# Designing a minibinder for a GPW/gp25 family protein

The target is a GPW/gp25 family protein from Oceanospirillales.

Target sequence: MSESIDIHTGQPLNREQRIVQNIQVILTTPLQSMVMRREVGSRLNELIDNPVNAAWLTDVYAEAAAAIARWEPDFIVDSFQPVSLTPGNVIINIIGKDAQTGQPLTLSEITLNK

Starting minibinder: DPFKGMSLEEAMKEIEKDYPEYVDKMDEVVAEGKKTGDEDEVVEKLVDIAEEAIEDIAEEYDLEDDKEAYIILINVIVIIFMNFGLRLLRQ

The predicted pose of the binder on its target:
Amino acid sequence: MSESIDIHTGQPLNREQRIVQNIQVILTTPLQSMVMRREVGSRLNELIDNPVNAAWLTDVYAEAAAAIARWEPDFIVDSFQPVSLTPGNVIINIIGKDAQTGQPLTLSEITLNK
Amino acid sequence: DPFKGMSLEEAMKEIEKDYPEYVDKMDEVVAEGKKTGDEDEVVEKLVDIAEEAIEDIAEEYDLEDDKEAYIILINVIVIIFMNFGLRLLRQ
Repeated sequence: MSESIDIHTGQPLNREQRIVQNIQVILTTPLQSMVMRREVGSRLNELIDNPVNAAWLTDVYAEAAAAIARWEPDFIVDSFQPVSLTPGNVIINIIGKDAQTGQPLTLSEITLNK
Repeated sequence: DPFKGMSLEEAMKEIEKDYPEYVDKMDEVVAEGKKTGDEDEVVEKLVDIAEEAIEDIAEEYDLEDDKEAYIILINVIVIIFMNFGLRLLRQ
């Protein structure tokens, strides 16, 4: 386990702060190496009215879960809570725990890039 | 809510019991991924399997008109497949 540095201040982070920062970076990095290779399009606007359009939410949750599991193994996701599911503004809470200590850790209002 | 009150391990056991075909597909995708080393492709295929499972379970429990329950189902299935699938891949 390597020590992380606060990307804004350059100062060392404690373990919980490192996990939170890493997850924020993982989920906001817009690269083709991320899991989301499907065209999600405008399905978000239809998700509310039609279960067939739930595939977009599945893709969002799967991308988030897979990226966290791949790049931040110190955090185990237990659930996602939608805060906002609008076009261009996807915000979720991430409920989970520290994999090493077992302590609960909730990340609030994490914004995902579409 | 077919998985209310269950841990991830308990929900996985329920899926193994009632939907073994999706667990078998997950195992095959992981085994293939270990041979190729292409983790991105594994995740894409796991998402496809999860989507099929969500649709089948939603139909079985008549969740099409219960959006809250449907969203919970998506959450549970995706987390199960990603947590267990990627854990198996890393062994």

All structures and binding effects here are computed, not measured.

## Helix 3 and the middle of helix 4

Q: Should the D48S candidate be considered a predicted downgrade from the starting design?

A: No, it is essentially a lateral move. Position 48, on the binder's helix 3, makes no lasting target contact as either Asp or Ser, so losing the charge seems to matter little. The starting design remains the parent sequence.

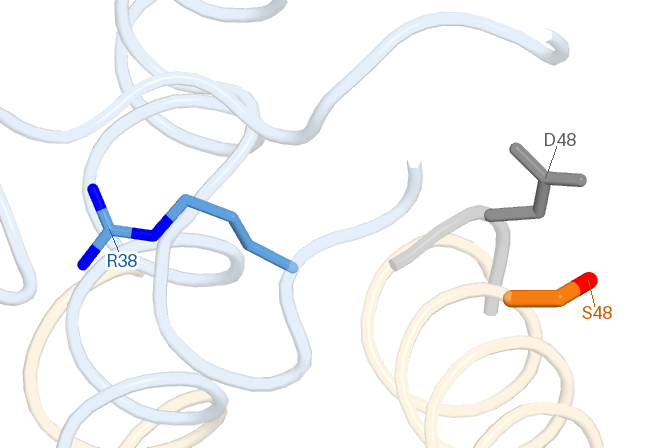
D48S near the target's Arg38, with the old side chain gray, the new one orange and target residues blue. The close-ups each come from a single predicted structure, whose polar contacts are dashed; the text counts only contacts that most of the models share.

Q: Would D48K+I74R+L86I bind more weakly than the parent sequence, or more strongly?

A: Far more weakly, the prediction says, and no reliable bound arrangement emerges. In the parent, helix 4's Ile74 nestles among the target's Ala54, Leu57, Thr58 and Tyr61, while Leu86 meets its Ala66. Putting charged arginine into that largely nonpolar patch is a plausible cause, though the swaps are not tested separately. None is kept.

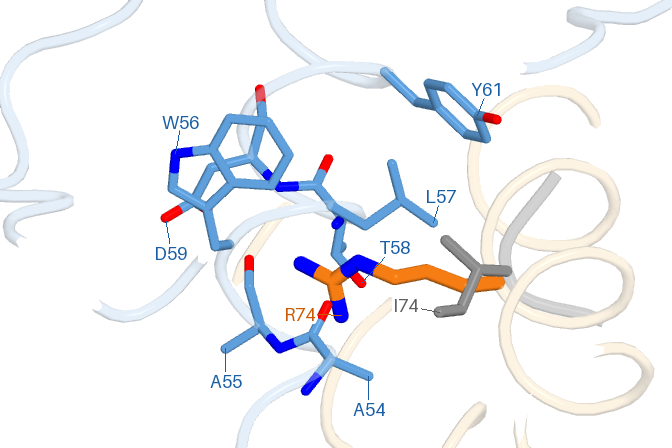
I74R laid onto the earlier design's pose, near target residues including Ala54, Leu57, Thr58 and Tyr61.

Q: What does I54A+K67N+I79M do to target engagement?

A: Predicted engagement is far weaker, with no dependable placement of the binder. The parent's Ile54 touches the target's Thr58, its Lys67 forms a salt bridge with the target's Asp49, and its Ile79 lies along the target strand from Val77 to Phe80. Shrinking the first, neutralizing the second or making the third more flexible could each hurt. The parent stays.

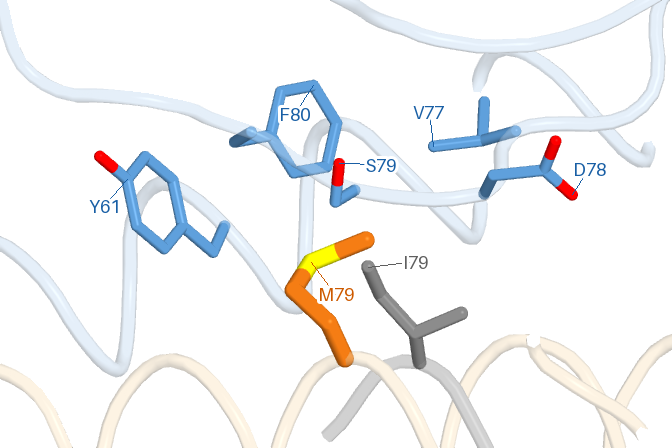
I79M beside the target's Tyr61 and Val77 through Phe80.

Q: Is N75S likely to strengthen binding?

A: Yes, the modelled binding improves. On helix 4, Asn75 presses against the target's Tyr61, Ser79 and Phe80 and hydrogen-bonds to the Phe80 backbone. Ser75 keeps that bond and the Tyr61 contact with less bulk, which suggests a tight space suited to a small polar group. This candidate becomes the parent sequence.

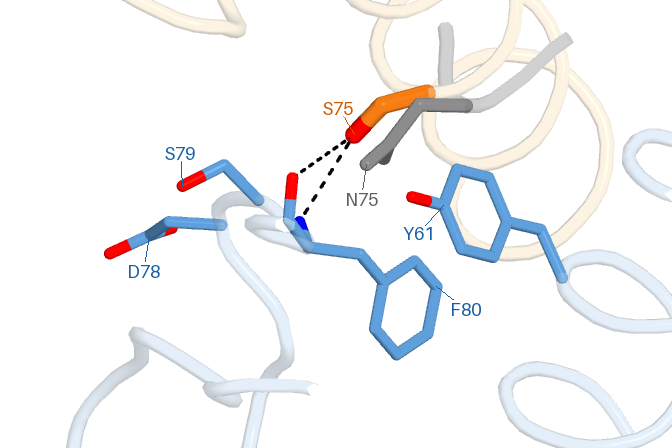
N75S among the target's Tyr61, Asp78, Ser79 and Phe80.

Q: Is binding better after V47L+M82I+N83S, or not?

A: Better, according to the prediction. On helix 4, Met82 touches the target's Ala65, whereas Ile82 spans Ala62, Ala65 and Ala66. Alanines leave a shallow nonpolar surface that a branched side chain may cover well.

The other swaps loosen contacts: Leu47 only grazes the target around Ala62, where Val47 sat snugly, and Ser83 lacks Asn83's hydrogen bond to the target's Val77 backbone. The binder's Arg87 also reaches target Ile76, while its Val43 leaves target Ala66. The credit cannot be divided here, and all three swaps carry forward.

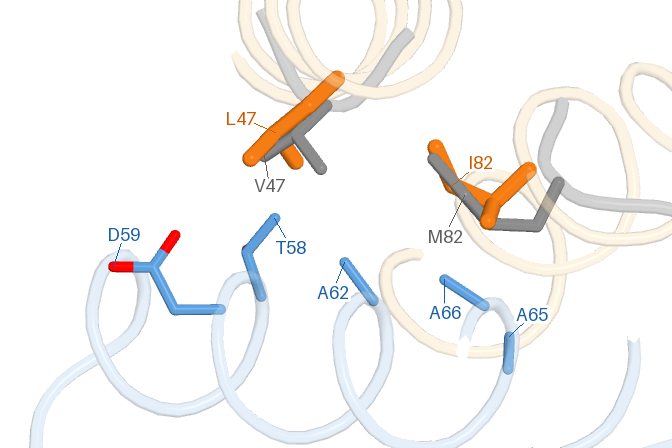
M82I and V47L facing the target's Thr58, Asp59, Ala62, Ala65 and Ala66.

## Position 51 and the ends of the chain

Q: Is E51M a predicted downgrade from the parent sequence?

A: Yes, a large one. Helix 3's Glu51 sits close to the target's Asp59, and both are negative. Methionine removes that pairing and leans against target Thr58, which sounds helpful. Elsewhere, the binder's Val43 regains target Ala66 and its Arg87 loses target Ile76. These contacts do not readily explain so big a drop. Glu51 stays.

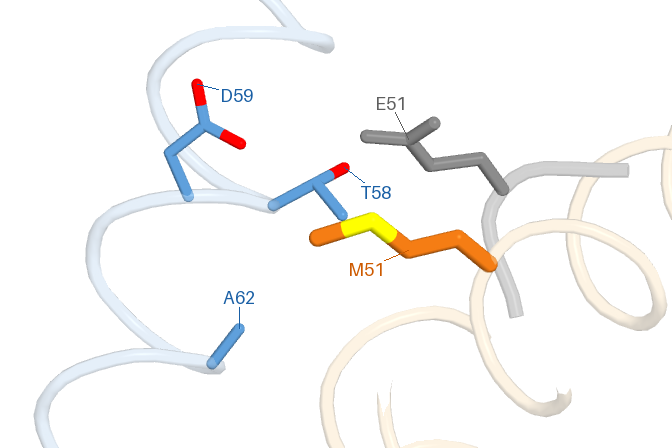
E51M next to the target's Thr58, Asp59 and Ala62.

Q: Would E51D+L86K+R87Q bind more weakly or more strongly?

A: Much more weakly, most likely, as the model finds no trustworthy complex. Asp51 keeps the negative charge on a shorter side chain. Lys86 puts a charge where leucine covered the target's Ala66 and Ala69, and Gln87 replaces the arginine resting against target Ile76. Any of these might be responsible, and the candidate is dropped.

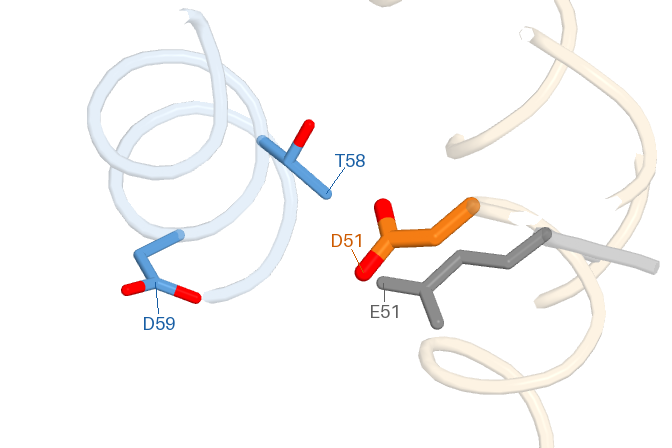
E51D near the target's Thr58 and Asp59.

Q: What is the consequence of D1P+E9F+L86V for target engagement?

A: Probably stronger engagement, as computed. Binder position 1 has no steady contact before or after, and Phe9 gives up Glu9's faint brush with target Lys97. On helix 4, Val86 keeps the target's Ala69 but releases Ala66.

Next door, the binder's Arg87 now lies against target Pro73 and hydrogen-bonds to the backbones of Pro73 and Phe75, although its Arg90 loses a bond to the target's Ala69 backbone. The smaller valine may let this end of the helix settle differently, but no swap is isolated. This is the new parent sequence.

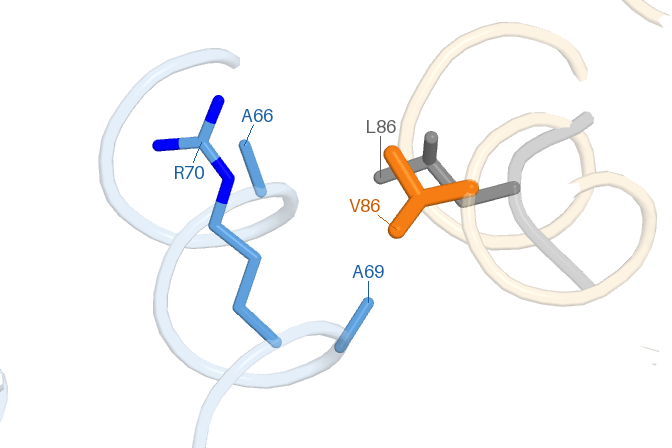
L86V beside the target's Ala66, Ala69 and Arg70.

Q: Is D65E likely to strengthen binding?

A: No, it is predicted to be neutral. The swap lengthens an acidic side chain in a binder loop, and neither version holds on to the target. The parent keeps Asp65.

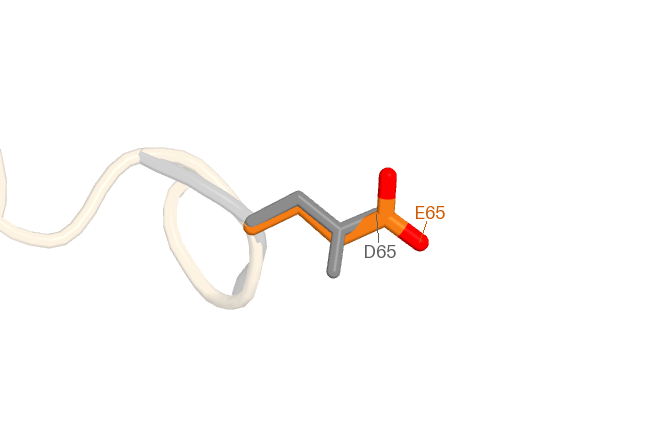
D65E, with no target residue close enough to be drawn.

## Along helix 4 and its flanks

Q: Does V43L+I74L+R87M improve binding, or not?

A: It does not; predicted binding is worse. Helix 3's Leu43 meets the target's Ala66 just as valine did. Leu74, however, keeps target Leu57 and Tyr61 while losing Ala54 and Thr58. Met87 makes no stable contact, and its side chain cannot donate the hydrogen bonds that arginine gave to the target's Pro73 and Phe75 backbones. Either loss could account for the decline. The parent stands.

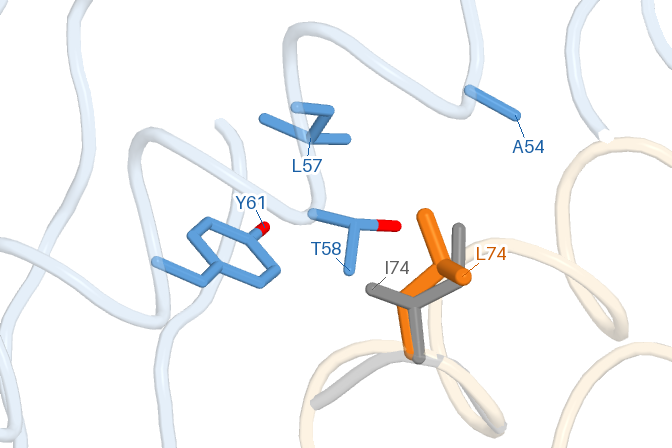
I74L, with the old binder laid onto the new pose, among the target's Ala54, Leu57, Thr58 and Tyr61.

Q: Should L8K+I71V+R90Y count as a downgrade?

A: Yes, the prediction is a steep one. On helix 1, Leu8 only skims the target's Val77 and Asp78, while Lys8 gains a hydrogen bond to the Val77 backbone and a salt bridge with Asp78. Val71 retains isoleucine's contacts with target Leu57 and Pro82.

Tyr90, though, hardly reaches the target's Arg70, which Arg90 lay against and bonded through the backbone despite their matching charges. The binder's Arg87 also slips off target Pro73. Loosening this end of helix 4 may outweigh the new salt bridge. Nothing is carried forward.

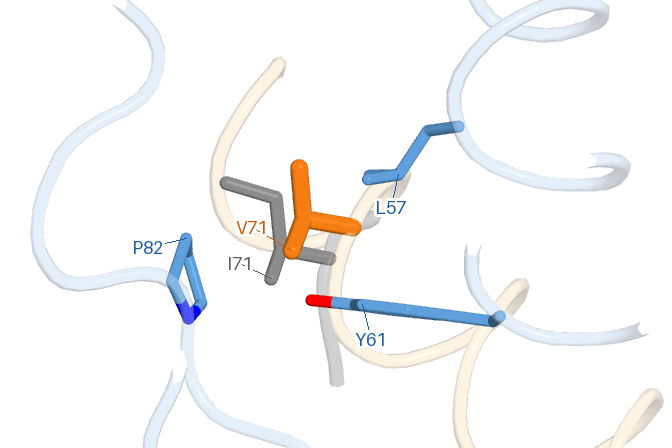
I71V near the target's Leu57, Tyr61 and Pro82.

Q: Would L47V bind more weakly than the parent sequence, or more strongly?

A: Probably neither; the two are modelled as roughly equal. Leucine and valine both make only glancing contact near the target's Asp59 and Ala62. This reversal suggests that the earlier gain from V47L+M82I+N83S owed more to the helix 4 swaps. Leu47 remains.

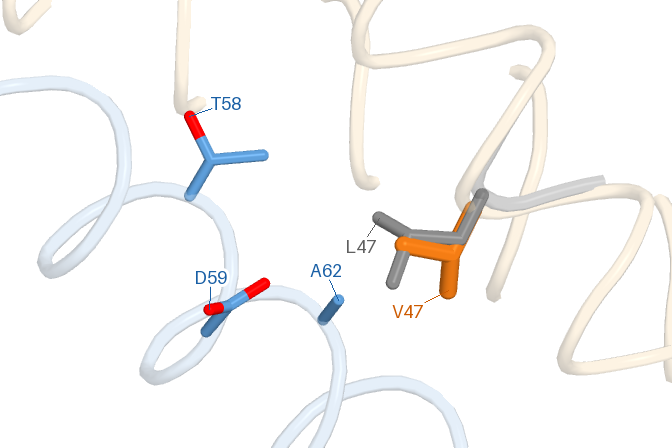
L47V opposite the target's Thr58, Asp59 and Ala62.

## Helices 1 to 3

Q: How does L8V+M26W+L46Y affect target engagement?

A: No real change is predicted. Val8 settles against the target's Asp78, which leucine only brushed, and the binder's Val86 picks up target Ala66. Positions 26 and 46, on helices 2 and 3, stay out of the interface even as large aromatics. The added contacts bring no evident benefit, so the parent is retained.

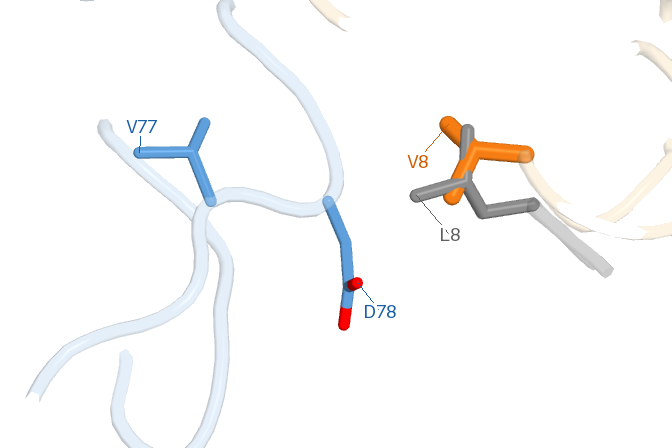
L8V beside the target's Val77 and Asp78.

Q: Is E59K likely to strengthen binding?

A: No, the computed effect is about neutral. This reverses a charge on the binder's helix 3, but neither glutamate nor lysine has a steady target partner there. The swap is not adopted.

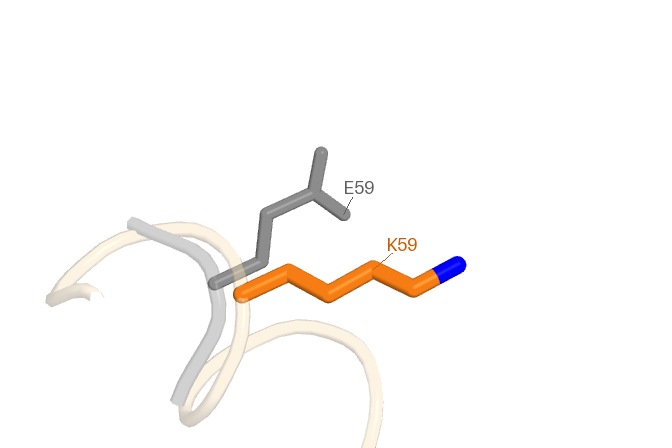
E59K, with no target residue near enough to show.

## The target's helix, loop and strand, and the binder's N-terminus

Q: Is binding better after A11G+I74T+I79T, or not?

A: No, it is predicted to be far worse. Of the target patch that Ile74 covered, Thr74 holds only Thr58. Thr79 keeps target Val77 and adds Asp78, but loses Ser79 and Phe80. Threonine is branched like isoleucine but smaller and polar, so it probably covers these surfaces poorly.

Binder position 11 contacts nothing steadily, although glycine could destabilize helix 1. The binder's Leu8 and Phe9 gain contacts around target Ile76 and Asp78, and its Tyr70 loses target Ala54. The combination is discarded.

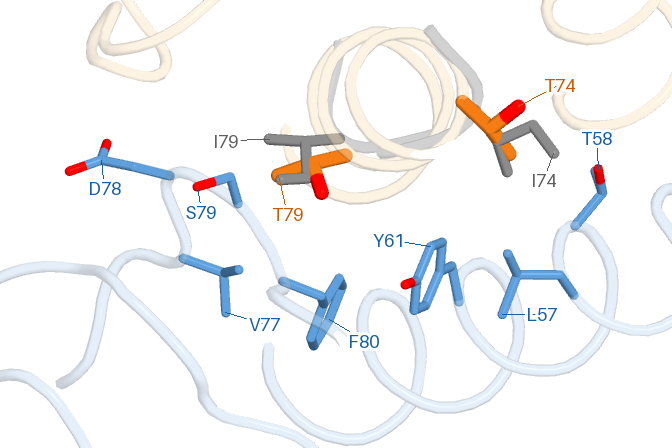
I79T and I74T against the target's Leu57, Thr58, Tyr61 and Val77 through Phe80.

Q: Is S75G+R87A+R90I a downgrade from the parent sequence?

A: Yes, a severe one in the model, and the binder shifts on the target. Gly75 loses serine's hydrogen bond to the target's Phe80 backbone and just grazes Tyr61. Ala87 loses arginine's hold on target Ala69, Pro73, Phe75 and Ile76. Ile90 merely brushes target Ala69 and Arg70. None of the new side chains can hydrogen-bond, which plausibly leaves helix 4 poorly anchored. The parent is unchanged.

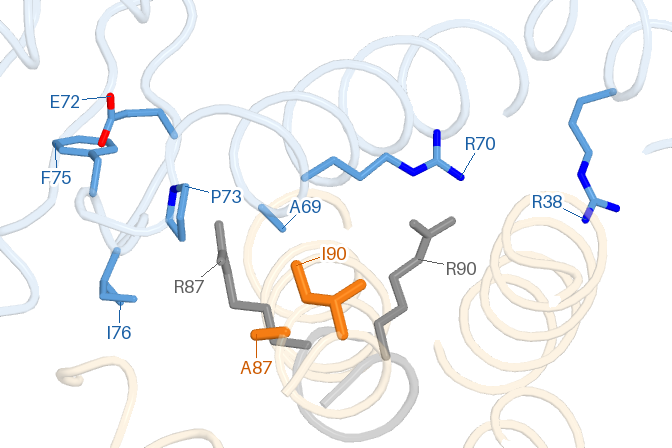
R87A and R90I near target residues including Ala69, Arg70, Pro73, Phe75 and Ile76.

Q: Would S75L bind more weakly or more strongly?

A: Far more weakly, by prediction, with no convincing docked arrangement. Leucine cannot replace the bond from serine's hydroxyl to the target's Phe80 backbone, and it probably crowds the space beside Tyr61. That fits serine's earlier advantage over the larger asparagine. Ser75 stays.

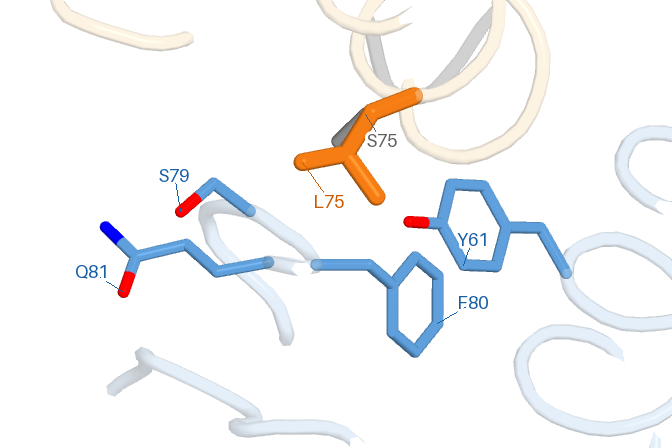
S75L laid onto the earlier design's pose, beside the target's Tyr61, Ser79, Phe80 and Gln81.

Q: What does K4E mean for target engagement?

A: Predicted engagement is about the same. Position 4 lies in the binder's N-terminal loop and makes no sustained target contact with either charge. The parent keeps Lys4.

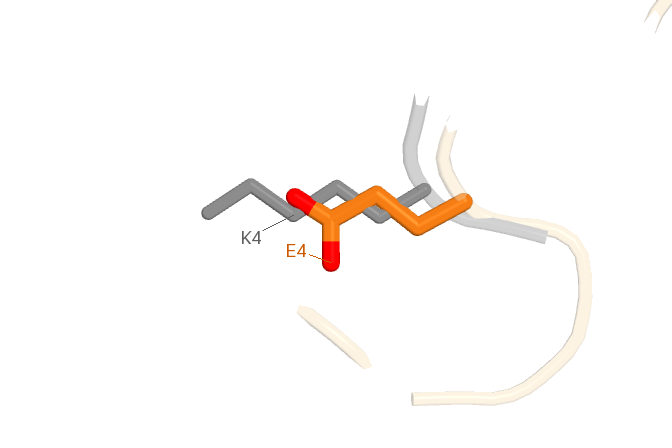
K4E, with no target residue within drawing range.

## What this target wants

The best design is the candidate that added D1P+E9F+L86V to N75S and V47L+M82I+N83S. Its interface is confidently modelled, and it is predicted to bind far better than the starting design.

Final sequence: PPFKGMSLFEAMKEIEKDYPEYVDKMDEVVAEGKKTGDEDEVVEKLLDIAEEAIEDIAEEYDLEDDKEAYIILISVIVIIFISFGVRLLRQ

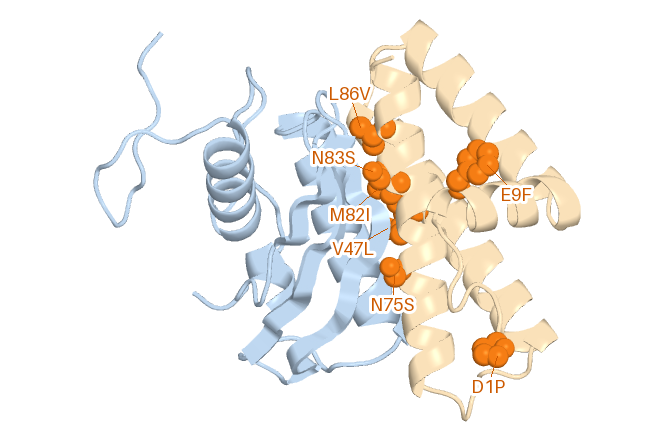
The whole final complex, with the target pale blue, the binder pale orange and side chains that differ from the start as orange spheres.

The predictions favor a nonpolar stripe along the binder's helix 4. Ile71, Ile74, Val78, Ile82 and Val86 follow the target's helix from Ala54 to Ala69, while Ile79 covers the neighboring strand. The best-supported polar choice is a small hydrogen-bonding residue at binder position 75, where serine reaches the target's Phe80 backbone.

They also favor keeping the binder's Arg87 and Arg90, which bond to the target backbone at Pro73, Phe75 and Arg70, though neither was changed alone. On helix 3, Glu39 and Asp40 form salt bridges with target Arg70 but were never varied. Glu51 is preferred over methionine despite the nearby negative charge.

The changes to avoid are leucine at binder position 75 and, with less certainty because they came in combinations, polar or charged residues at 74, 79 and 86, or the loss of either arginine. Swaps outside the interface, at 4, 48, 59 and 65, make little predicted difference.